Side-chain swaps in a nanobody against a DUF4325 domain-containing protein

The starting design was a 121-residue nanobody modelled against a DUF4325 domain-containing protein from unclassified Bdellovibrionales. It sat with its CDR3 loop along the target's first strand, flanked by contacts from the other CDRs and the framework. All structures and outcomes here were computed rather than measured, and real binding may differ.

Target sequence: MKILMMNKYGSVLTGREFGKDTMEKIARNIEYPVCLDFLGVNSLGSSFADEVIIPIAKNQQNKITVQNVKTAVWDCLQDVATDGGIEIDRSIT

Starting design: QVQLVETGGGSVQAGDSLTLSCAASERIPRLFALGWYRQVPGKEREPVAALIVSDGSTNYADSVEGRFTISRDNAKNTMYLRMSSLKPEDTAVYYCAAYEPEDELFVTEYWGQGTQVTVSS

In silico complex, binder last:
Amino acid sequence: MKILMMNKYGSVLTGREFGKDTMEKIARNIEYPVCLDFLGVNSLGSSFADEVIIPIAKNQQNKITVQNVKTAVWDCLQDVATDGGIEIDRSIT
Amino acid sequence: QVQLVETGGGSVQAGDSLTLSCAASERIPRLFALGWYRQVPGKEREPVAALIVSDGSTNYADSVEGRFTISRDNAKNTMYLRMSSLKPEDTAVYYCAAYEPEDELFVTEYWGQGTQVTVSS
Repeated sequence: MKILMMNKYGSVLTGREFGKDTMEKIARNIEYPVCLDFLGVNSLGSSFADEVIIPIAKNQQNKITVQNVKTAVWDCLQDVATDGGIEIDRSIT
Repeated sequence: QVQLVETGGGSVQAGDSLTLSCAASERIPRLFALGWYRQVPGKEREPVAALIVSDGSTNYADSVEGRFTISRDNAKNTMYLRMSSLKPEDTAVYYCAAYEPEDELFVTEYWGQGTQVTVSS
């Protein structure tokens, strides 16, 4: 499973337009399945997650693994996963 | 091939301090991040601390924040985890990891073999 480091895009990942721009960059070279690593990410917005996490999960059977998530980031991811109908696991590497 | 070796584990009493070391067998020319993880038998491995190399920023699990400190010595290819105010709940095998860019999106992980920390009440 390939590991994508989300901190590459910043420590604060918020905003729908930023999410769309970020996903466009990711989509050029992504290989599935991927695990998303949130090391150094302090804040995650639901609009950003809608535009990035949901499309990624849909390309891997509606499942996604995340790691190194702070409590606030994890809470956001769980809410987005529930609303978007995807399975999300917080796991070790 | 790069190998990571953890040292500094052992048995201590609650409230004691320990410092773990993680030495790389050779220099990793380009590092993205370094991390410490721990695992209790029968449970999943969990992240403990991490350091982003480019800006030196750190991240900690809520359960250890304020008690543990990750640091790095570039000259020795070594990273450290200083653990203070240890609790029985900190008993685990501790693993170090290094993250090297593989391409524009992905990283390669290097893992150590682990060192046992046991904290008695």

Numbering runs sequentially along each chain, without an antibody scheme. In CDR3, Val107 paired backbones with target Ile3, Leu105 lay against target Ile26, Asn29 and Ile30, and Phe106 rested among target Lys2, Ile3, Leu4, Ile30, Glu31 and Val34. Binder Glu102 formed a salt bridge with target Lys2. CDR1 touched target Met5, CDR2 reached target Asn7, Leu39 and Lys70, and the framework met target Asn68, Ile92 and Thr93. Each mutant was compared with its parent, the best design up to that point.

Modelling suggested that, with the F106Y swap, the binder lost affinity for the target. Tyrosine adds a hydroxyl to a ring that had sat beside target Leu4, Ile30 and Val34, where it may have lacked room or a hydrogen-bond partner. The mutant could not be placed reliably, so its new contacts were unknown.

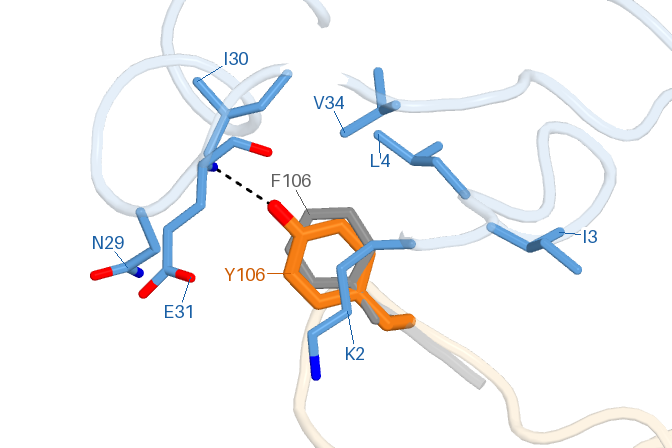
F106Y near target Leu4, Ile30 and Val34, with the old side chain gray, the new one orange and target residues blue. These views use one predicted model apiece and draw its polar contacts as dashes; only those that persist from model to model count as bonds in the text.

The double mutant N59R and Y99E was predicted to bind far less tightly than the parent. In CDR2, Asn59 had leaned on target Lys70, while CDR3's Tyr99 had only grazed target Asp37, Gln67, Asn68 and Thr93. No dependable arrangement emerged. Each swap could have brought like charges together, arginine by Lys70 and glutamate by Asp37.

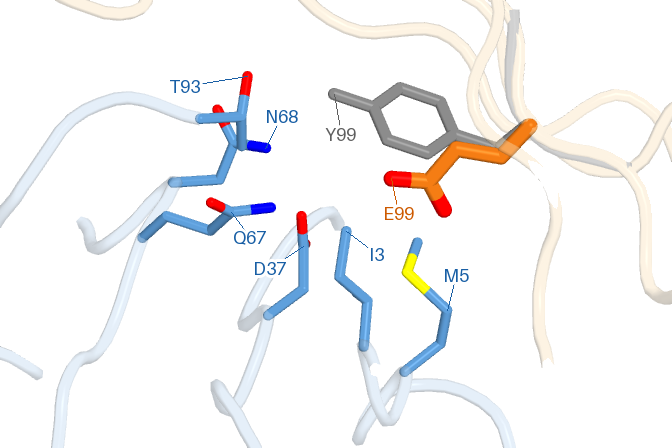
Y99E, with the mutant laid onto the parent's pose, near target Asp37, Gln67 and Asn68.

Pairing N59D with Y99R gave a mutant computed to be looser than the parent. These charges might have complemented target Lys70 and Asp37, yet the binder's position was uncertain. The setback was smaller than with the opposite charges, but charge matching apparently could not replace the original side chains.

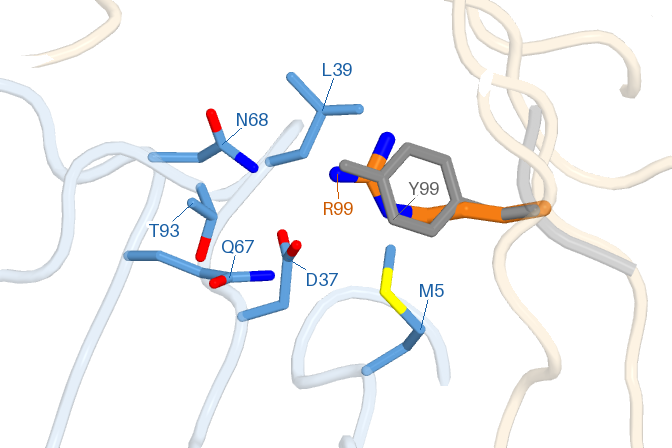
Y99R near target Asp37, Leu39 and Asn68.

With N59G and E109D installed, the binder was expected to be far inferior. Glycine removed the side chain that had met target Lys70. Aspartate shortened a CDR3 residue that had touched target Ile3 and hydrogen-bonded to target Thr93. Either loss of reach could have mattered, and no clear binding mode remained to inspect.

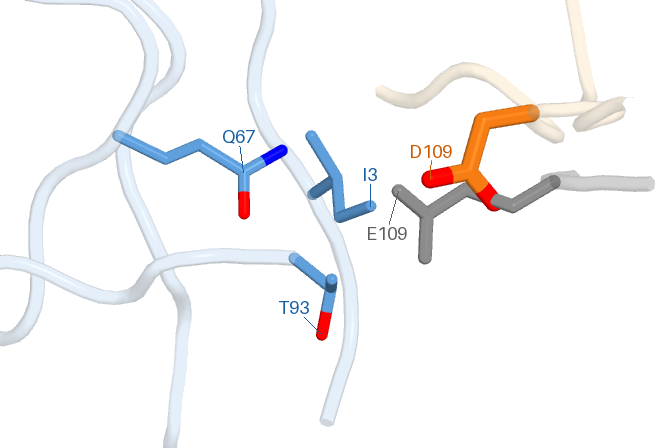
E109D near target Ile3, Gln67 and Thr93.

Judged against the parent, Y99E alone greatly diminished predicted binding. This swap was enough to unsettle the modelled complex, although the tyrosine's light contacts gave little warning. The ring may have usefully filled space, and a carboxylate near target Asp37 was plausibly repelled.

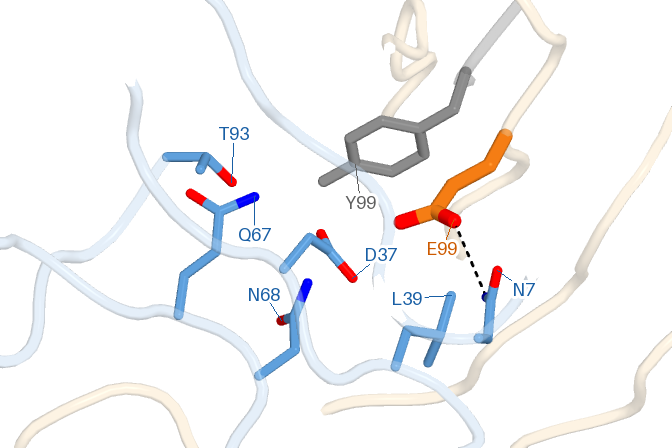
Y99E near target Asp37, Leu39 and Gln67.

Upon swapping in Y99S and F106M, the binder lost much of its modelled affinity. Aromatic rings disappeared both near target Asp37 and beside target Leu4 and Val34, and the binder had no convincing placement. Methionine is hydrophobic but lacks a flat, rigid face, while serine fills little space. Their separate costs could not be told apart.

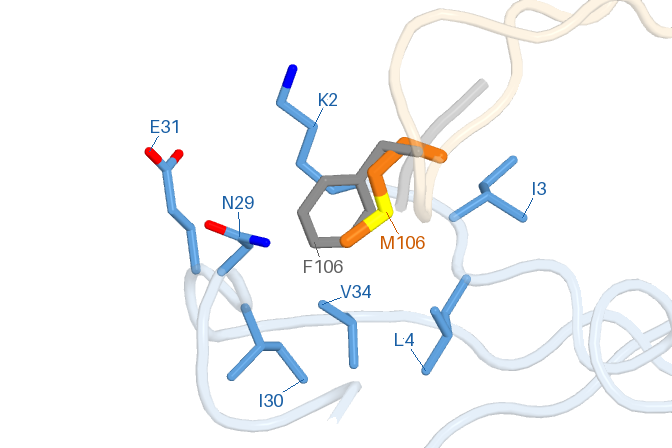
F106M near target Leu4, Ile30 and Val34.

The mutant carrying F106V and V107L was expected to bind far less tightly than the parent. Valine probably underfilled the phenylalanine's site, while leucine may have crowded the place where Val107 had met target Ile3 and Met5. The new contacts were unresolved, but keeping both positions hydrophobic was not enough.

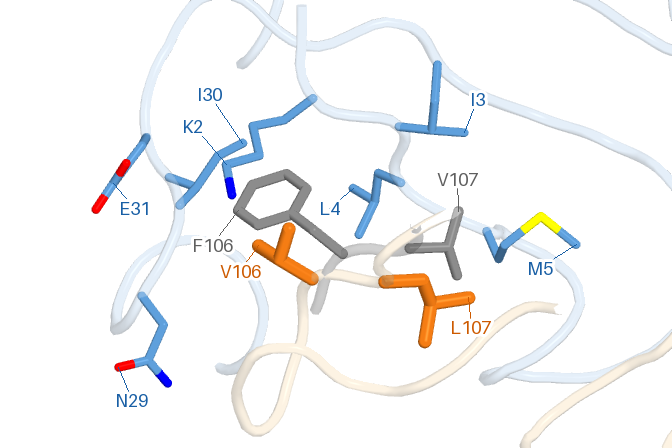
F106V and V107L near target Ile3, Leu4 and Met5.

F106D came out far looser than the parent in the prediction. A small, charged group replaced the ring against target Leu4, Ile30 and Val34, and no trustworthy complex resulted. Burying aspartate there would cost hydration, and target Glu31 could have added repulsion.

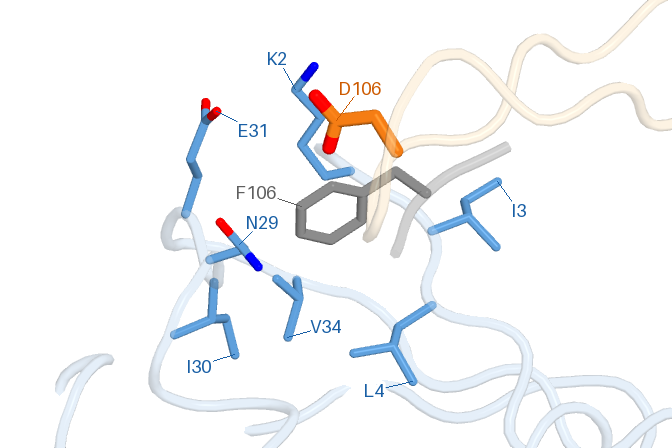
F106D, with the mutant laid onto the parent's pose, near target Leu4, Glu31 and Val34.

With I52N in place, the binder was predicted to be inferior. This CDR2 isoleucine had rested against target Asn7 and Leu39. Asparagine is similar in size but polar, so it probably made a poorer partner for the leucine, though its own contacts could not be established.

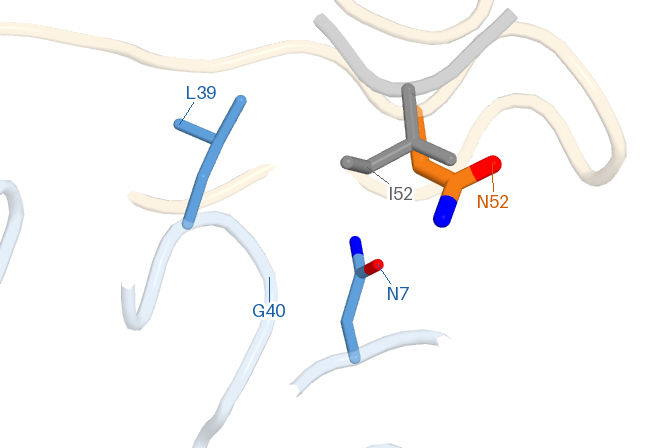
I52N near target Asn7, Leu39 and Gly40.

Compared with the parent, A50W left computed binding about the same. The CDR2 alanine had touched target Leu39, and tryptophan kept that contact while also reaching target Lys70. There seemed to be room for a large ring, but the added surface brought no clear benefit, and the swap was not kept.

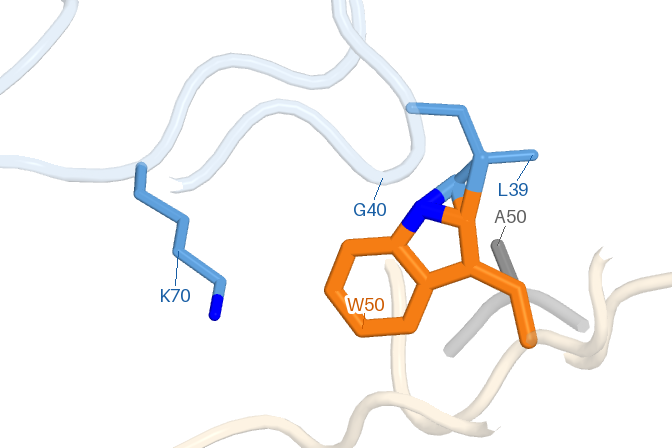
A50W near target Leu39, Gly40 and Lys70.

Modelling indicated that L105Y cost the binder a great deal of affinity. Leucine had fitted against Ile26 and Asn29 of a target helix and the adjoining Ile30. Tyrosine, longer and polar at its tip, may not have suited that surface, and the mutant found no well-defined position.

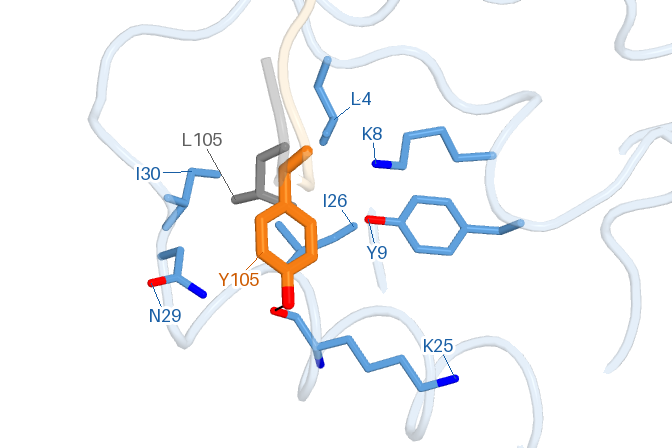
L105Y near target Ile26, Asn29 and Ile30.

Taken alone, F106N was predicted to make binding far weaker than the parent's. The fit against target Leu4, Ile30 and Val34 gave way to an uncertain complex. Because asparagine is neutral, the result suggested that losing the hydrophobic ring was costly even without aspartate's charge.

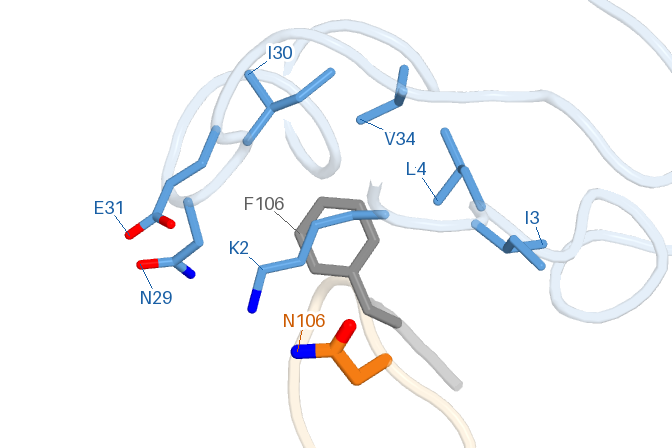
F106N near target Leu4, Ile30 and Val34.

D103N together with F106H was computed to be far looser than the parent. Neutralizing binder Asp103 might have eased repulsion from target Glu31, but histidine offered a smaller, more polar ring to target Leu4 and Val34. The other swaps at 106 made histidine the likelier cause, though neither change was isolated and the geometry was unreliable.

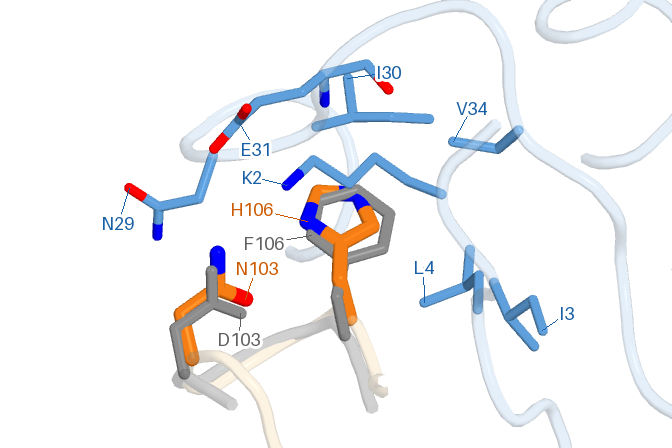
F106H and D103N near target Lys2, Ile30 and Glu31.

With I52S and N59E installed, the binder was expected to be much poorer. Serine removed most of the hydrophobic bulk that had met target Leu39, and any attraction between glutamate and target Lys70 did not rescue the pair. The binding mode was unclear, and the starting design remained the parent.

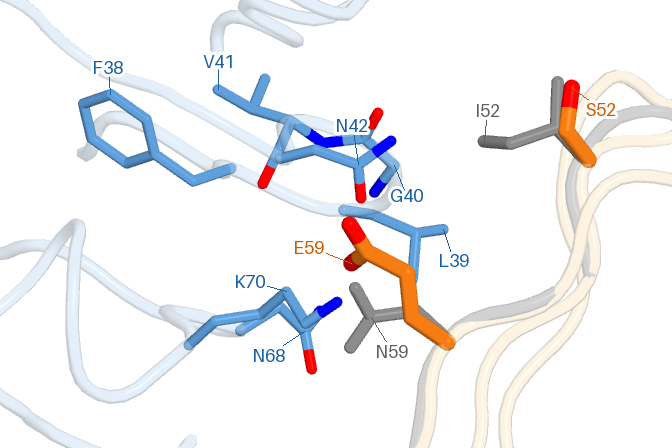
N59E and I52S, with the mutant laid onto the parent's pose, near target Leu39, Gly40 and Lys70.

Judged against the parent, F32N improved predicted binding. The CDR1 phenylalanine had lain against target Met5. Asparagine kept that contact and added a hydrogen bond to target Asn7, while framework Arg45 lost its contact with target Ile92. A small amide probably suited this partly polar spot better than a ring did. This mutant became the parent.

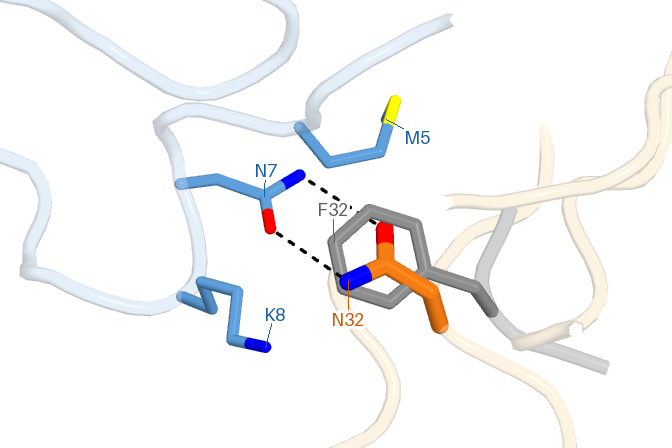
F32N near target Met5, Asn7 and Lys8.

Modelling suggested that, upon adding S54R and D103G, the binder gained a great deal of affinity. Neither old residue had held a steady target contact in the parent. Arg54 in CDR2 now hydrogen-bonded to the backbone of target Asn7 and Lys8 and lay along Lys8, a reach that serine lacked. Gly103 made no lasting contact but may have let CDR3 relax.

Elsewhere, binder Leu105 gained a backbone hydrogen bond with target Met5 and lost contact with target Leu4. Binder Ile52 traded target Asn7 for Leu39, and Phe106 drew away from target Ile30. Arginine offered the more visible explanation, but neither swap was tested alone. Both were carried forward.

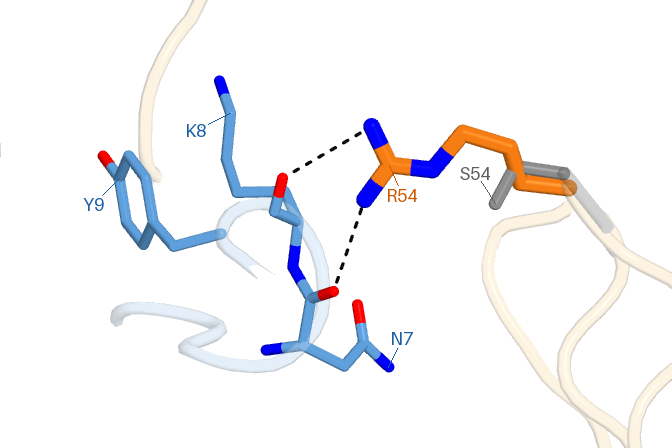
S54R near target Asn7, Lys8 and Tyr9.

The best design overall carried F32N, S54R and D103G. It had a confidently modelled interface and was predicted to bind far better than the start.

Final design: QVQLVETGGGSVQAGDSLTLSCAASERIPRLNALGWYRQVPGKEREPVAALIVRDGSTNYADSVEGRFTISRDNAKNTMYLRMSSLKPEDTAVYYCAAYEPEGELFVTEYWGQGTQVTVSS

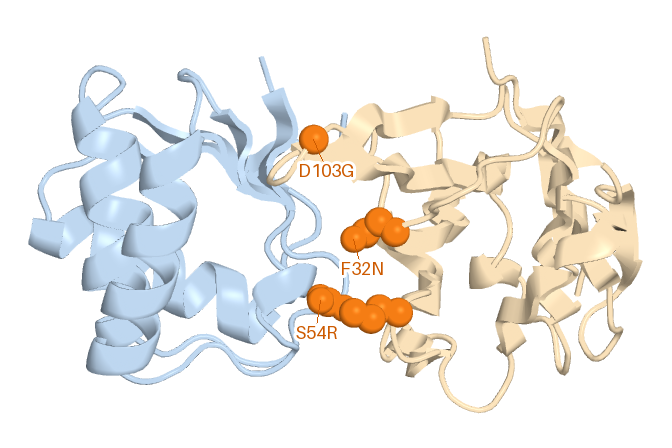
The whole final complex, with the target pale blue, the binder pale orange and the side chains that differ from the start as orange spheres.

The predictions favored a binder whose CDR3 paired backbones with target Ile3 and Met5 and presented closely fitting hydrophobic side chains at Leu105, Phe106 and Val107. Phenylalanine outperformed every replacement tried alone at 106, even tyrosine. They also favored keeping a hydrophobic Ile52 against target Leu39, and keeping Tyr99, which in the final design rested on target Met5 and Leu39 and hydrogen-bonded to target Asn68. Around that core, the preferred additions were hydrogen-bonding groups facing target Asn7 and Lys8: asparagine at binder position 32, and arginine at 54 accompanied by glycine at 103.

The changes to avoid, by these predictions, were smaller or more polar residues at binder position 106, tyrosine at 105, polar residues at 52 and glutamate at 99. Asn59 and Glu109 were changed only in double mutants, all unfavorable, so their individual needs remained open. Extra bulk at 50 was tolerated but earned no predicted gain.